A leucine in a surface loop of the target, a translation elongation factor-like protein, lay against two loops of the starting nanobody at once. Around it, the site combined other nonpolar side chains with strands that offered hydrogen-bonding groups. All structures and binding changes described here were computed from predicted interfaces, and none was measured.

The target sequence was: MSEEIIGVVKTYFSKVGVAALEVTHGKISLGNTLKIKGHTTHFEMTVGSMQKDKQAILEAEIGDVIGIKVPERVRENDTVIKVTP

The starting nanobody was: EVQLVESGGGLVQPGGSLRLSCAASGGTFSNLILGWFRQAPGKEREFVAAILPSNGKTAYADSVKGRFTISADNSKNTAYLQMNSLKPEDTAVYYCAKIGASFFDDWGQGTLVTVSS

In silico complex, binder last:
Amino acid sequence: MSEEIIGVVKTYFSKVGVAALEVTHGKISLGNTLKIKGHTTHFEMTVGSMQKDKQAILEAEIGDVIGIKVPERVRENDTVIKVTP
Amino acid sequence: EVQLVESGGGLVQPGGSLRLSCAASGGTFSNLILGWFRQAPGKEREFVAAILPSNGKTAYADSVKGRFTISADNSKNTAYLQMNSLKPEDTAVYYCAKIGASFFDDWGQGTLVTVSS
């Protein structure tokens, strides 16, 4: 397995359980495994859906700000890590 | 309001192949991201593969890359999941769903795939 920092959490929408995150390196696709880590945050997830500009997308690239459904609360500036088997 | 019907499940030996179908009706197929999800007994539902039929772009869970292929036939409003090199851990109920803005839209009823050794 390898781990690559690919982004950062920008905000969290608690009513819908959605994190907005910015891709700062690499790419994120549906089906990727992410770790989200911060002072109060530590979990893994599989990306099952992504949005950009309120439209569902399959892949996000450097510079995109996207929404993803997350299983737990995240905080601004939490690190987003892509885990590759 | 798009309705989805899965088919093609069954019993297969390890190393075998199976093709699942997801037929859409009642709405526009090509502008939806269609996804396959699966749920094994006692486990949470997990993402398998997705396709955007309008341009054919696909995505796969790491656990199935190289073994599963998702495709679409827009003339039949149908997406397909070709499953090769099947393993016992692929045993699950497979669901087709549209992946939309609400993150949890229209699930089908599921089709059982059993890989038995």
């Amino acid at each position: 397995m390898s781990e690559e920092i690919i982004g950062v959490v920008k905000t969290y929408f608690s009513k819908v359980g959605v994190a907005a995150l910015e891709v700062t390196h690499g790419k994120i696709s549906l089906g990727n495994t992410l770790k989200i880590k911060g002072h109060t945050t530590h979990f893994e997830m599989t990306v099952g859906s992504m949005q950009k500009d309120k439209q569902a997308i399959l892949e996000a690239e450097i510079g995109d700000v996207i929404g993803i459904k997350v299983p737990e609360r995240v905080r601004e500036n939490d690190t987003v890590i892509k885990v590759t088997p | 309001e798009v309705q989805l019907v899965e088919s093609g499940g069954g019993l297969v030996q390890p190393g075998g192949s199976l093709r699942l179908s997801c037929a859409a009706s009642g709405g526009t197929f090509s502008n939806l991201i269609l996804g396959w999800f699966r749920q094994a007994p006692g486990k949470e539902r997990e993402f398998v593969a997705a396709i955007l039929p309008s341009n054919g772009k696909t995505a796969y869970a790491d656990s199935v890359k190289g073994r599963f292929t998702i495709s679409a036939d827009n003339s039949k409003n149908t997406a397909y999941l070709q499953m090769n090199s099947l393993k016992p851990e692929d045993t699950a109920v497979y669901y087709c769903a549209k992946i939309g803005a609400s993150f949890f839209d229209d699930w089908g009823q599921g089709t059982l795939v059993t890989v038995s050794s």

Residues are numbered sequentially along each chain, without an antibody numbering scheme, and every substitution is in the binder. At the start, the binder's Ile33 and Lys57 rested on that leucine, target Leu58, while its Phe47 and Ala59 covered target Leu30. The third binding loop, CDR3, reached the strand carrying target Ser49 and Gln51.

The first design, Ile99Tyr in CDR3, ranked about level with the start. Isoleucine had touched only target Ser49, whereas tyrosine also reached Met50, Gln51 and Ala56 and donated a hydrogen bond to the Met50 backbone. Binder Asp62 gained a main-chain bond with target Gly31. These additions brought no predicted advantage, and the starting sequence remained the current lead.

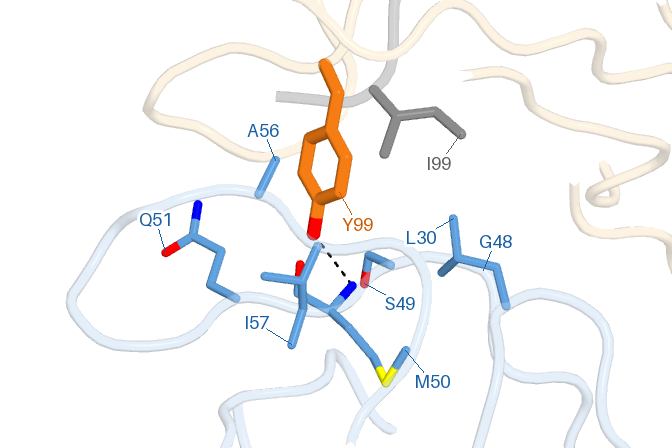
Ile99Tyr near target Ser49, Met50, Gln51 and Ala56, with the old side chain in gray, the new one in orange and target residues in blue. These views use one predicted model apiece and draw its polar contacts as dashes; the discussion ignores those that don't recur across predictions.

Ile51Trp, in CDR2, underperformed in silico. The isoleucine had made no consistent contact with the target, yet with tryptophan the complex could not be modelled reliably. The bulky ring may have disturbed the nanobody's own packing.

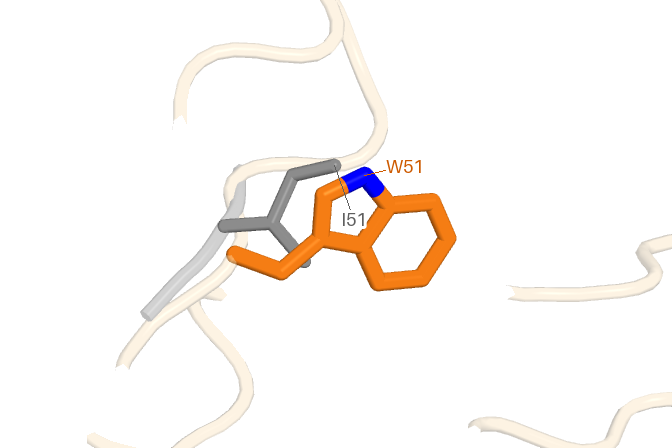
Ile51Trp, with no target residue near enough to be drawn.

Ala59Trp, also in CDR2, was predicted to impair binding. Alanine had sat directly against target Leu30, and its replacement left the binder's placement uncertain. A space that suited a methyl group probably could not accept an indole.

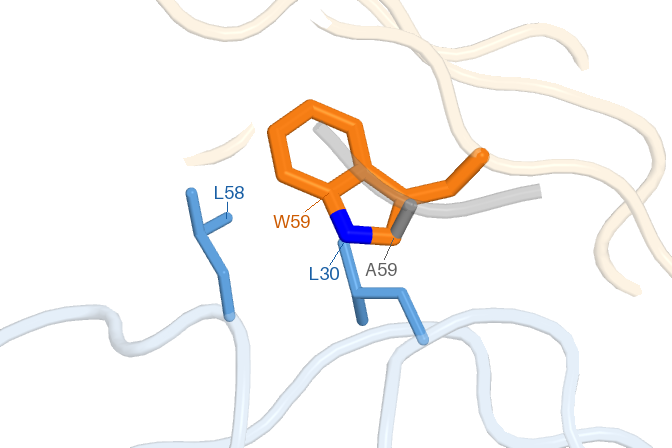
Ala59Trp beside target Leu30 and Leu58.

Combining Leu32Tyr, Ile33Leu and Leu34Met in CDR1 left the ranking essentially unchanged, and the set was not kept. Positions 32 and 34 had no lasting target partner before or after. Leu33 preserved the contacts with target Ala56 and Leu58 but missed Ile57, suggesting that either aliphatic isomer could serve here.

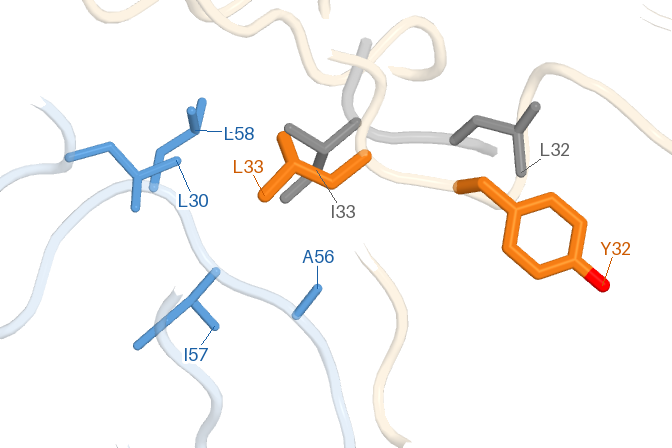
Ile33Leu and Leu32Tyr with target Ala56, Ile57 and Leu58.

A design carrying Ile33Leu, Leu52Arg and Ser102Asn came out ahead in the prediction and became the current lead. In CDR2, Leu52 had only grazed target Leu58, whereas arginine hydrogen-bonded to the backbone of target Ala56. Leu33 covered target Ala56, Ile57 and Leu58, and position 102 still had no stable contact. Binder Lys57 lost both its packing on target Leu58 and its salt bridge with Glu59, and binder Phe103 left target Ile68. Arginine's long side chain is well suited to reaching a backbone carbonyl and may have offset those losses, although its effect was not isolated.

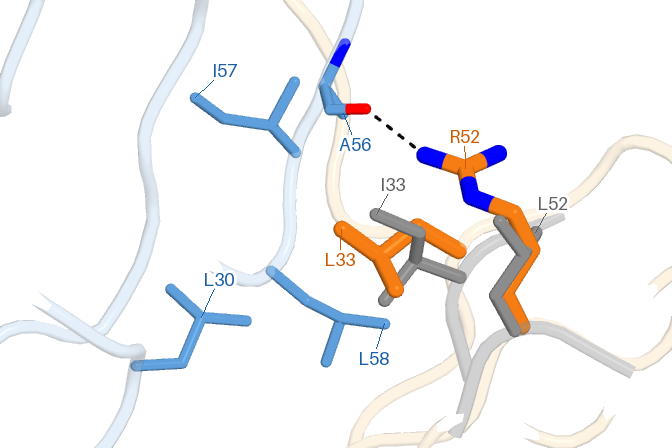
Ile33Leu and Leu52Arg with target Leu30, Ala56, Ile57 and Leu58.

Ala50Ser, in CDR2, ranked far below the current lead. Alanine had lightly touched target Leu30 and Leu58, and with serine no dependable binding arrangement emerged. A hydroxyl enclosed by leucines would give up water without finding a new partner, a plausible reason why one added atom cost so much.

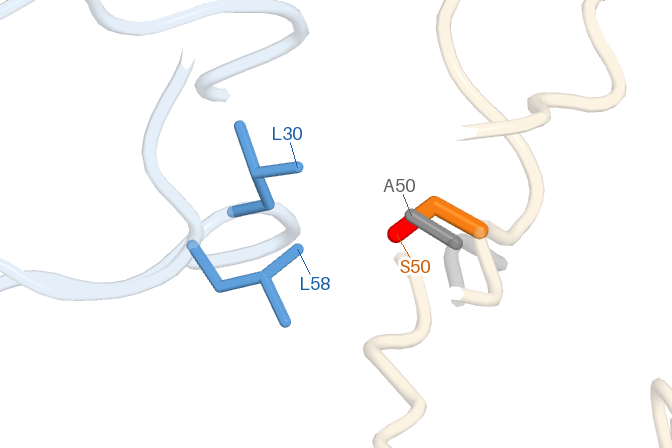
Ala50Ser next to target Leu30 and Leu58.

Together, Leu33Tyr, Ala50Gly and Phe103Leu were predicted to diminish binding sharply. The original residues had met the target at Ala56 to Leu58, at Leu30 and at Ser49, but the altered binder could not be positioned with confidence. Crowding at 33, a lost methyl group at 50 or a lost aromatic ring at 103 could each have contributed.

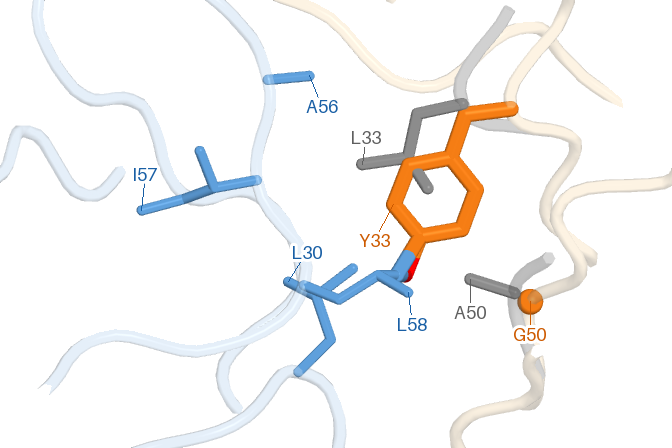
Leu33Tyr and Ala50Gly with target Leu30, Ala56, Ile57 and Leu58.

The CDR3 substitutions Ala101Ser, Phe103Trp and Phe104Gln outperformed the current lead in silico, and all three were carried forward. Phe103 had been packing steadily only on target Ser49. Tryptophan spread across target Val16, Val18, Ser49, Gln51, Gly67, Ile68 and Lys69, and its backbone hydrogen-bonded to Lys69. Position 101 still just brushed target Gln51, and 104 remained without a partner. A broad ring lying across these strands was the most visible change, but the gain belonged to the three substitutions as a group.

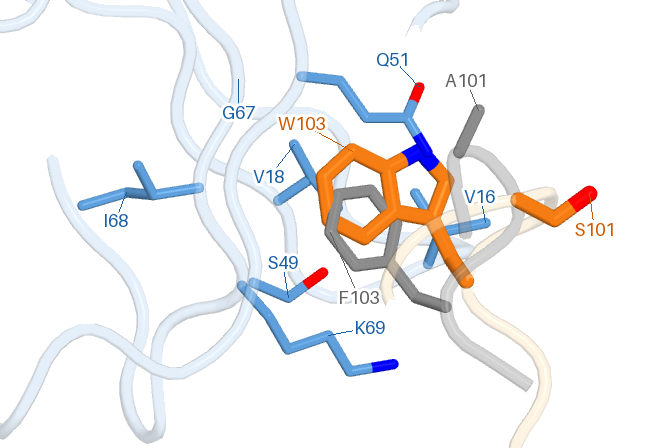
Phe103Trp and Ala101Ser with target Val16, Val18, Ser49, Gln51, Ile68 and Lys69.

Tried again in this background, Ile99Tyr was predicted to boost binding greatly, and the design became the current lead. Where isoleucine had met only target Ser49, tyrosine lay against Leu30, Ser49 and Ala56 and bonded through its hydroxyl to the Gly48 backbone. The backbones of binder Asn102 and Trp103 gained hydrogen bonds to target Gln51, and Asn102 formed a main-chain bond with target Lys54. Trp103 gave up its contact with target Val16 and its bond to Lys69.

The same substitution had made no appreciable difference in the starting nanobody, where its hydroxyl found target Met50. The intervening changes presumably let the ring and the surrounding loop settle differently, so the value of a side chain depended on its neighbours.

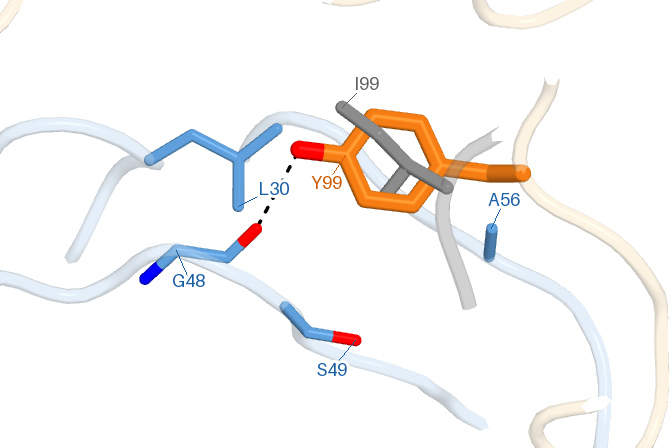
Ile99Tyr among target Leu30, Gly48, Ser49 and Ala56.

With Arg52Asn, Tyr99Leu and Asn102His, the next design came out far behind in the prediction. The shorter Asn52 lost the bond to target Ala56. Leu99, lacking a hydroxyl, lost the bond to target Gly48 and only skimmed Leu30 and Ala56. His102 retained the contacts of asparagine, whose hydrogen bonds had come from the main chain, so positions 52 and 99 were the likelier sources of the decline.

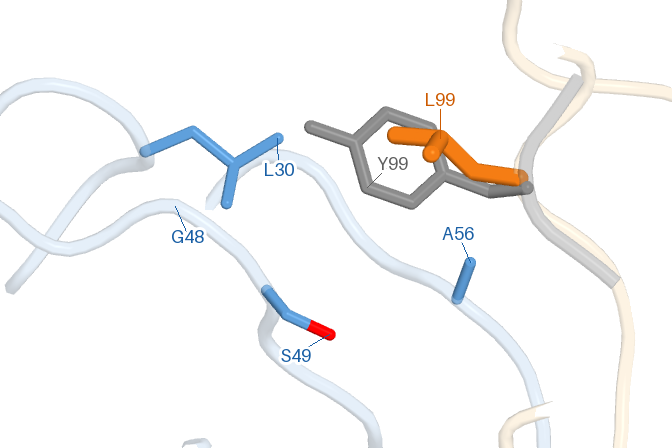
Tyr99Leu among target Leu30, Gly48, Ser49 and Ala56.

The combination of Arg52Trp, Asn102Gln and Trp103Phe ranked lower than the current lead. Trp52 traded the hydrogen bond to target Ala56 for faint contact with Ala56 and Leu58. Gln102 behaved like asparagine, and Phe103 kept every target partner except Met50. The missing arginine bond offered the simplest explanation, though this design could not establish it.

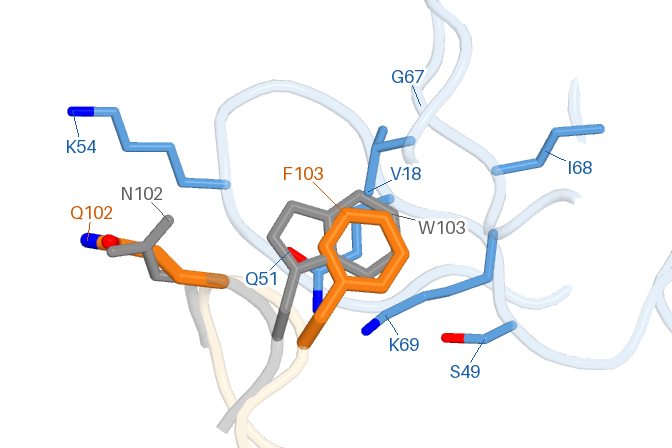
Trp103Phe and Asn102Gln with target Val18, Ser49, Gln51, Lys54 and Lys69.

Ala50Thr, Thr58Ser and Gly100Arg jointly underperformed in silico. Thr50 pressed more fully on target Leu30 and Leu58 than alanine had, but binder Ala59 and Leu33 lost their respective contacts with those leucines. Positions 58 and 100 interacted as before, while other CDR3 contacts shifted, with gains as well as a loss. Threonine may have displaced its neighbours and, like serine, brought a hydroxyl into nonpolar surroundings, but the other substitutions could not be ruled out.

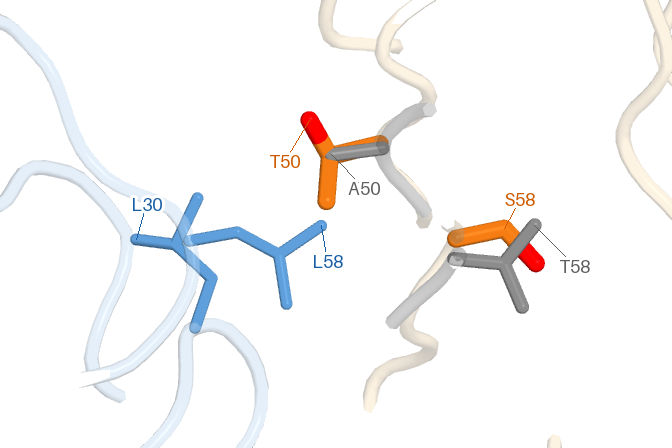
Ala50Thr and Thr58Ser beside target Leu30 and Leu58.

On its own, Leu33Ala was predicted to impair binding severely. Leucine had spanned target Ala56, Ile57 and Leu58, and trimming it to a methyl group left no convincing model of the complex. This target loop evidently needed a longer hydrophobic side chain to cover it.

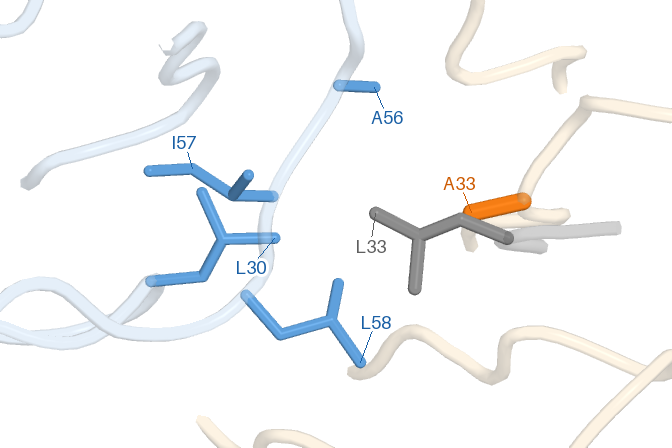
Leu33Ala facing target Ala56, Ile57 and Leu58.

Asn31Lys, in CDR1, came out neither ahead nor behind in the prediction, so the current lead stood. Neither side chain engaged the target consistently, and the added charge apparently found no partner.

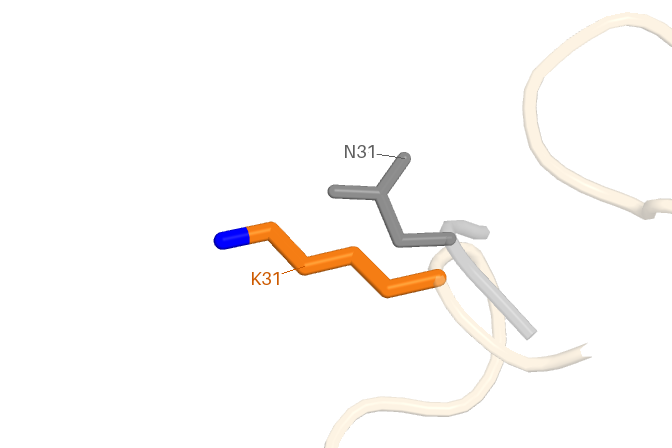
Asn31Lys, with no target residue within drawing distance.

A design with Asn31Thr, Pro53Thr and Trp103Phe ranked on a par with the current lead and was not adopted. Positions 31 and 53 made no sustained contact in either form. Phe103 lost target Met50 and Ile68 but still lay over Val18, Ser49, Gln51, Gly67 and Lys69, with its backbone bond to Gln51 intact. In this version of CDR3, the smaller aromatic ring seemed sufficient.

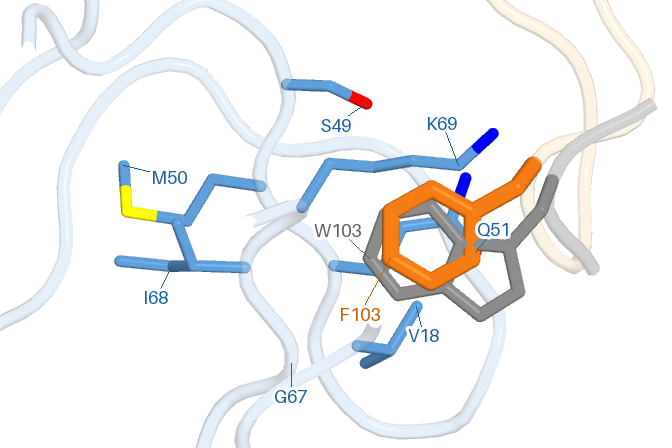
Trp103Phe with target Val18, Ser49, Met50, Gln51, Ile68 and Lys69.

Introducing Thr58Leu, Gly100Gln and Trp103Ser lowered the ranking steeply. Ser103 held none of the tryptophan's contacts, position 100 lost its backbone bond to target Gln51, and binder Asn102 lost its bonds to target Gln51 and Lys54. Binder position 58 stayed marginal. Removing the ring, replacing a flexible glycine, or both probably unseated the loop. Arginine at 100 had preserved that position's bond, so glycine was not strictly required for it.

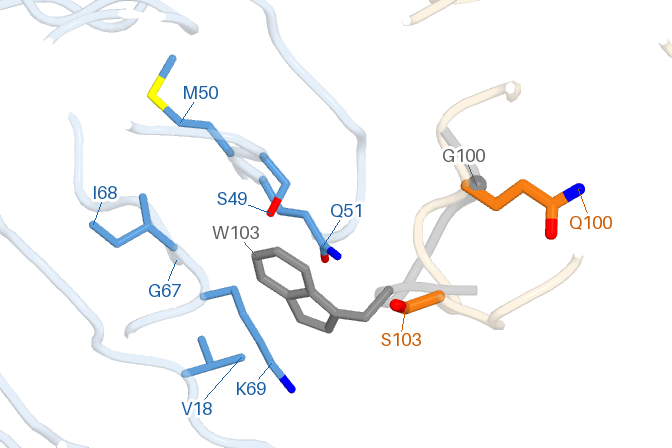
Trp103Ser and Gly100Gln with target Val18, Ser49, Gln51, Ile68 and Lys69.

Thr28Ile, in CDR1, had little effect on predicted binding and was not retained. Both residues lacked a steady target contact, which likely left the extra hydrophobic surface with nothing to cover.

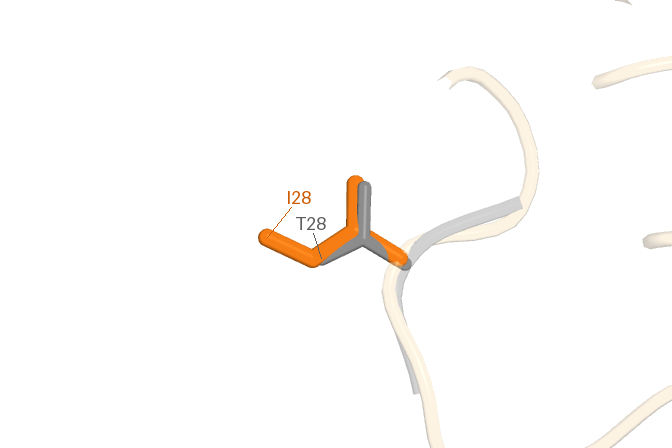
Thr28Ile, with no target residue close enough to appear.

The best design overall was the one produced by the second Ile99Tyr substitution. It carried Ile33Leu, Leu52Arg, Ile99Tyr, Ala101Ser, Ser102Asn, Phe103Trp and Phe104Gln, ranked far above the start, and had a confidently predicted interface.

Its sequence was: EVQLVESGGGLVQPGGSLRLSCAASGGTFSNLLLGWFRQAPGKEREFVAAIRPSNGKTAYADSVKGRFTISADNSKNTAYLQMNSLKPEDTAVYYCAKYGSNWQDDWGQGTLVTVSS

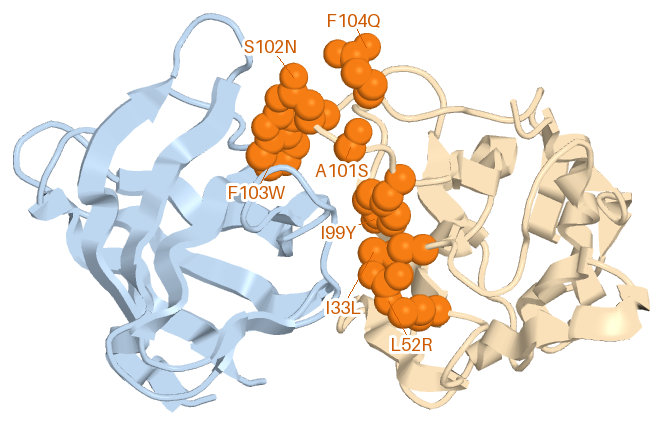
The whole final complex, with the target in pale blue, the binder in pale orange and the side chains that differ from the start as orange spheres.

Against this target, the predictions favored a close nonpolar fit around target Leu30 and the loop from Ala56 to Leu58. The binder supplied it with leucine or isoleucine at 33, alanines at 50 and 59, and framework Phe47. Nearby, binder Phe37 met target Gly48 and binder Asp62 met target Thr33 and Pro85, although these framework residues were never varied. Arg52 added a hydrogen bond to the target backbone, and both designs that replaced it, along with other residues, ranked lower.

In CDR3, the predictions favored tyrosine at 99, once the other substitutions were present, and an aromatic ring at 103 across the target strands, with either tryptophan or phenylalanine appearing adequate. Between them, binder positions 100 and 102 held target Gln51 and Lys54 through main-chain hydrogen bonds. The changes to avoid were a hydroxyl at 50, tryptophan at 51 or 59, a short side chain at 33 and, on the evidence of combined substitutions, a nonaromatic residue at 103. Substitutions at the noncontacting positions 28 and 31 offered no predicted benefit.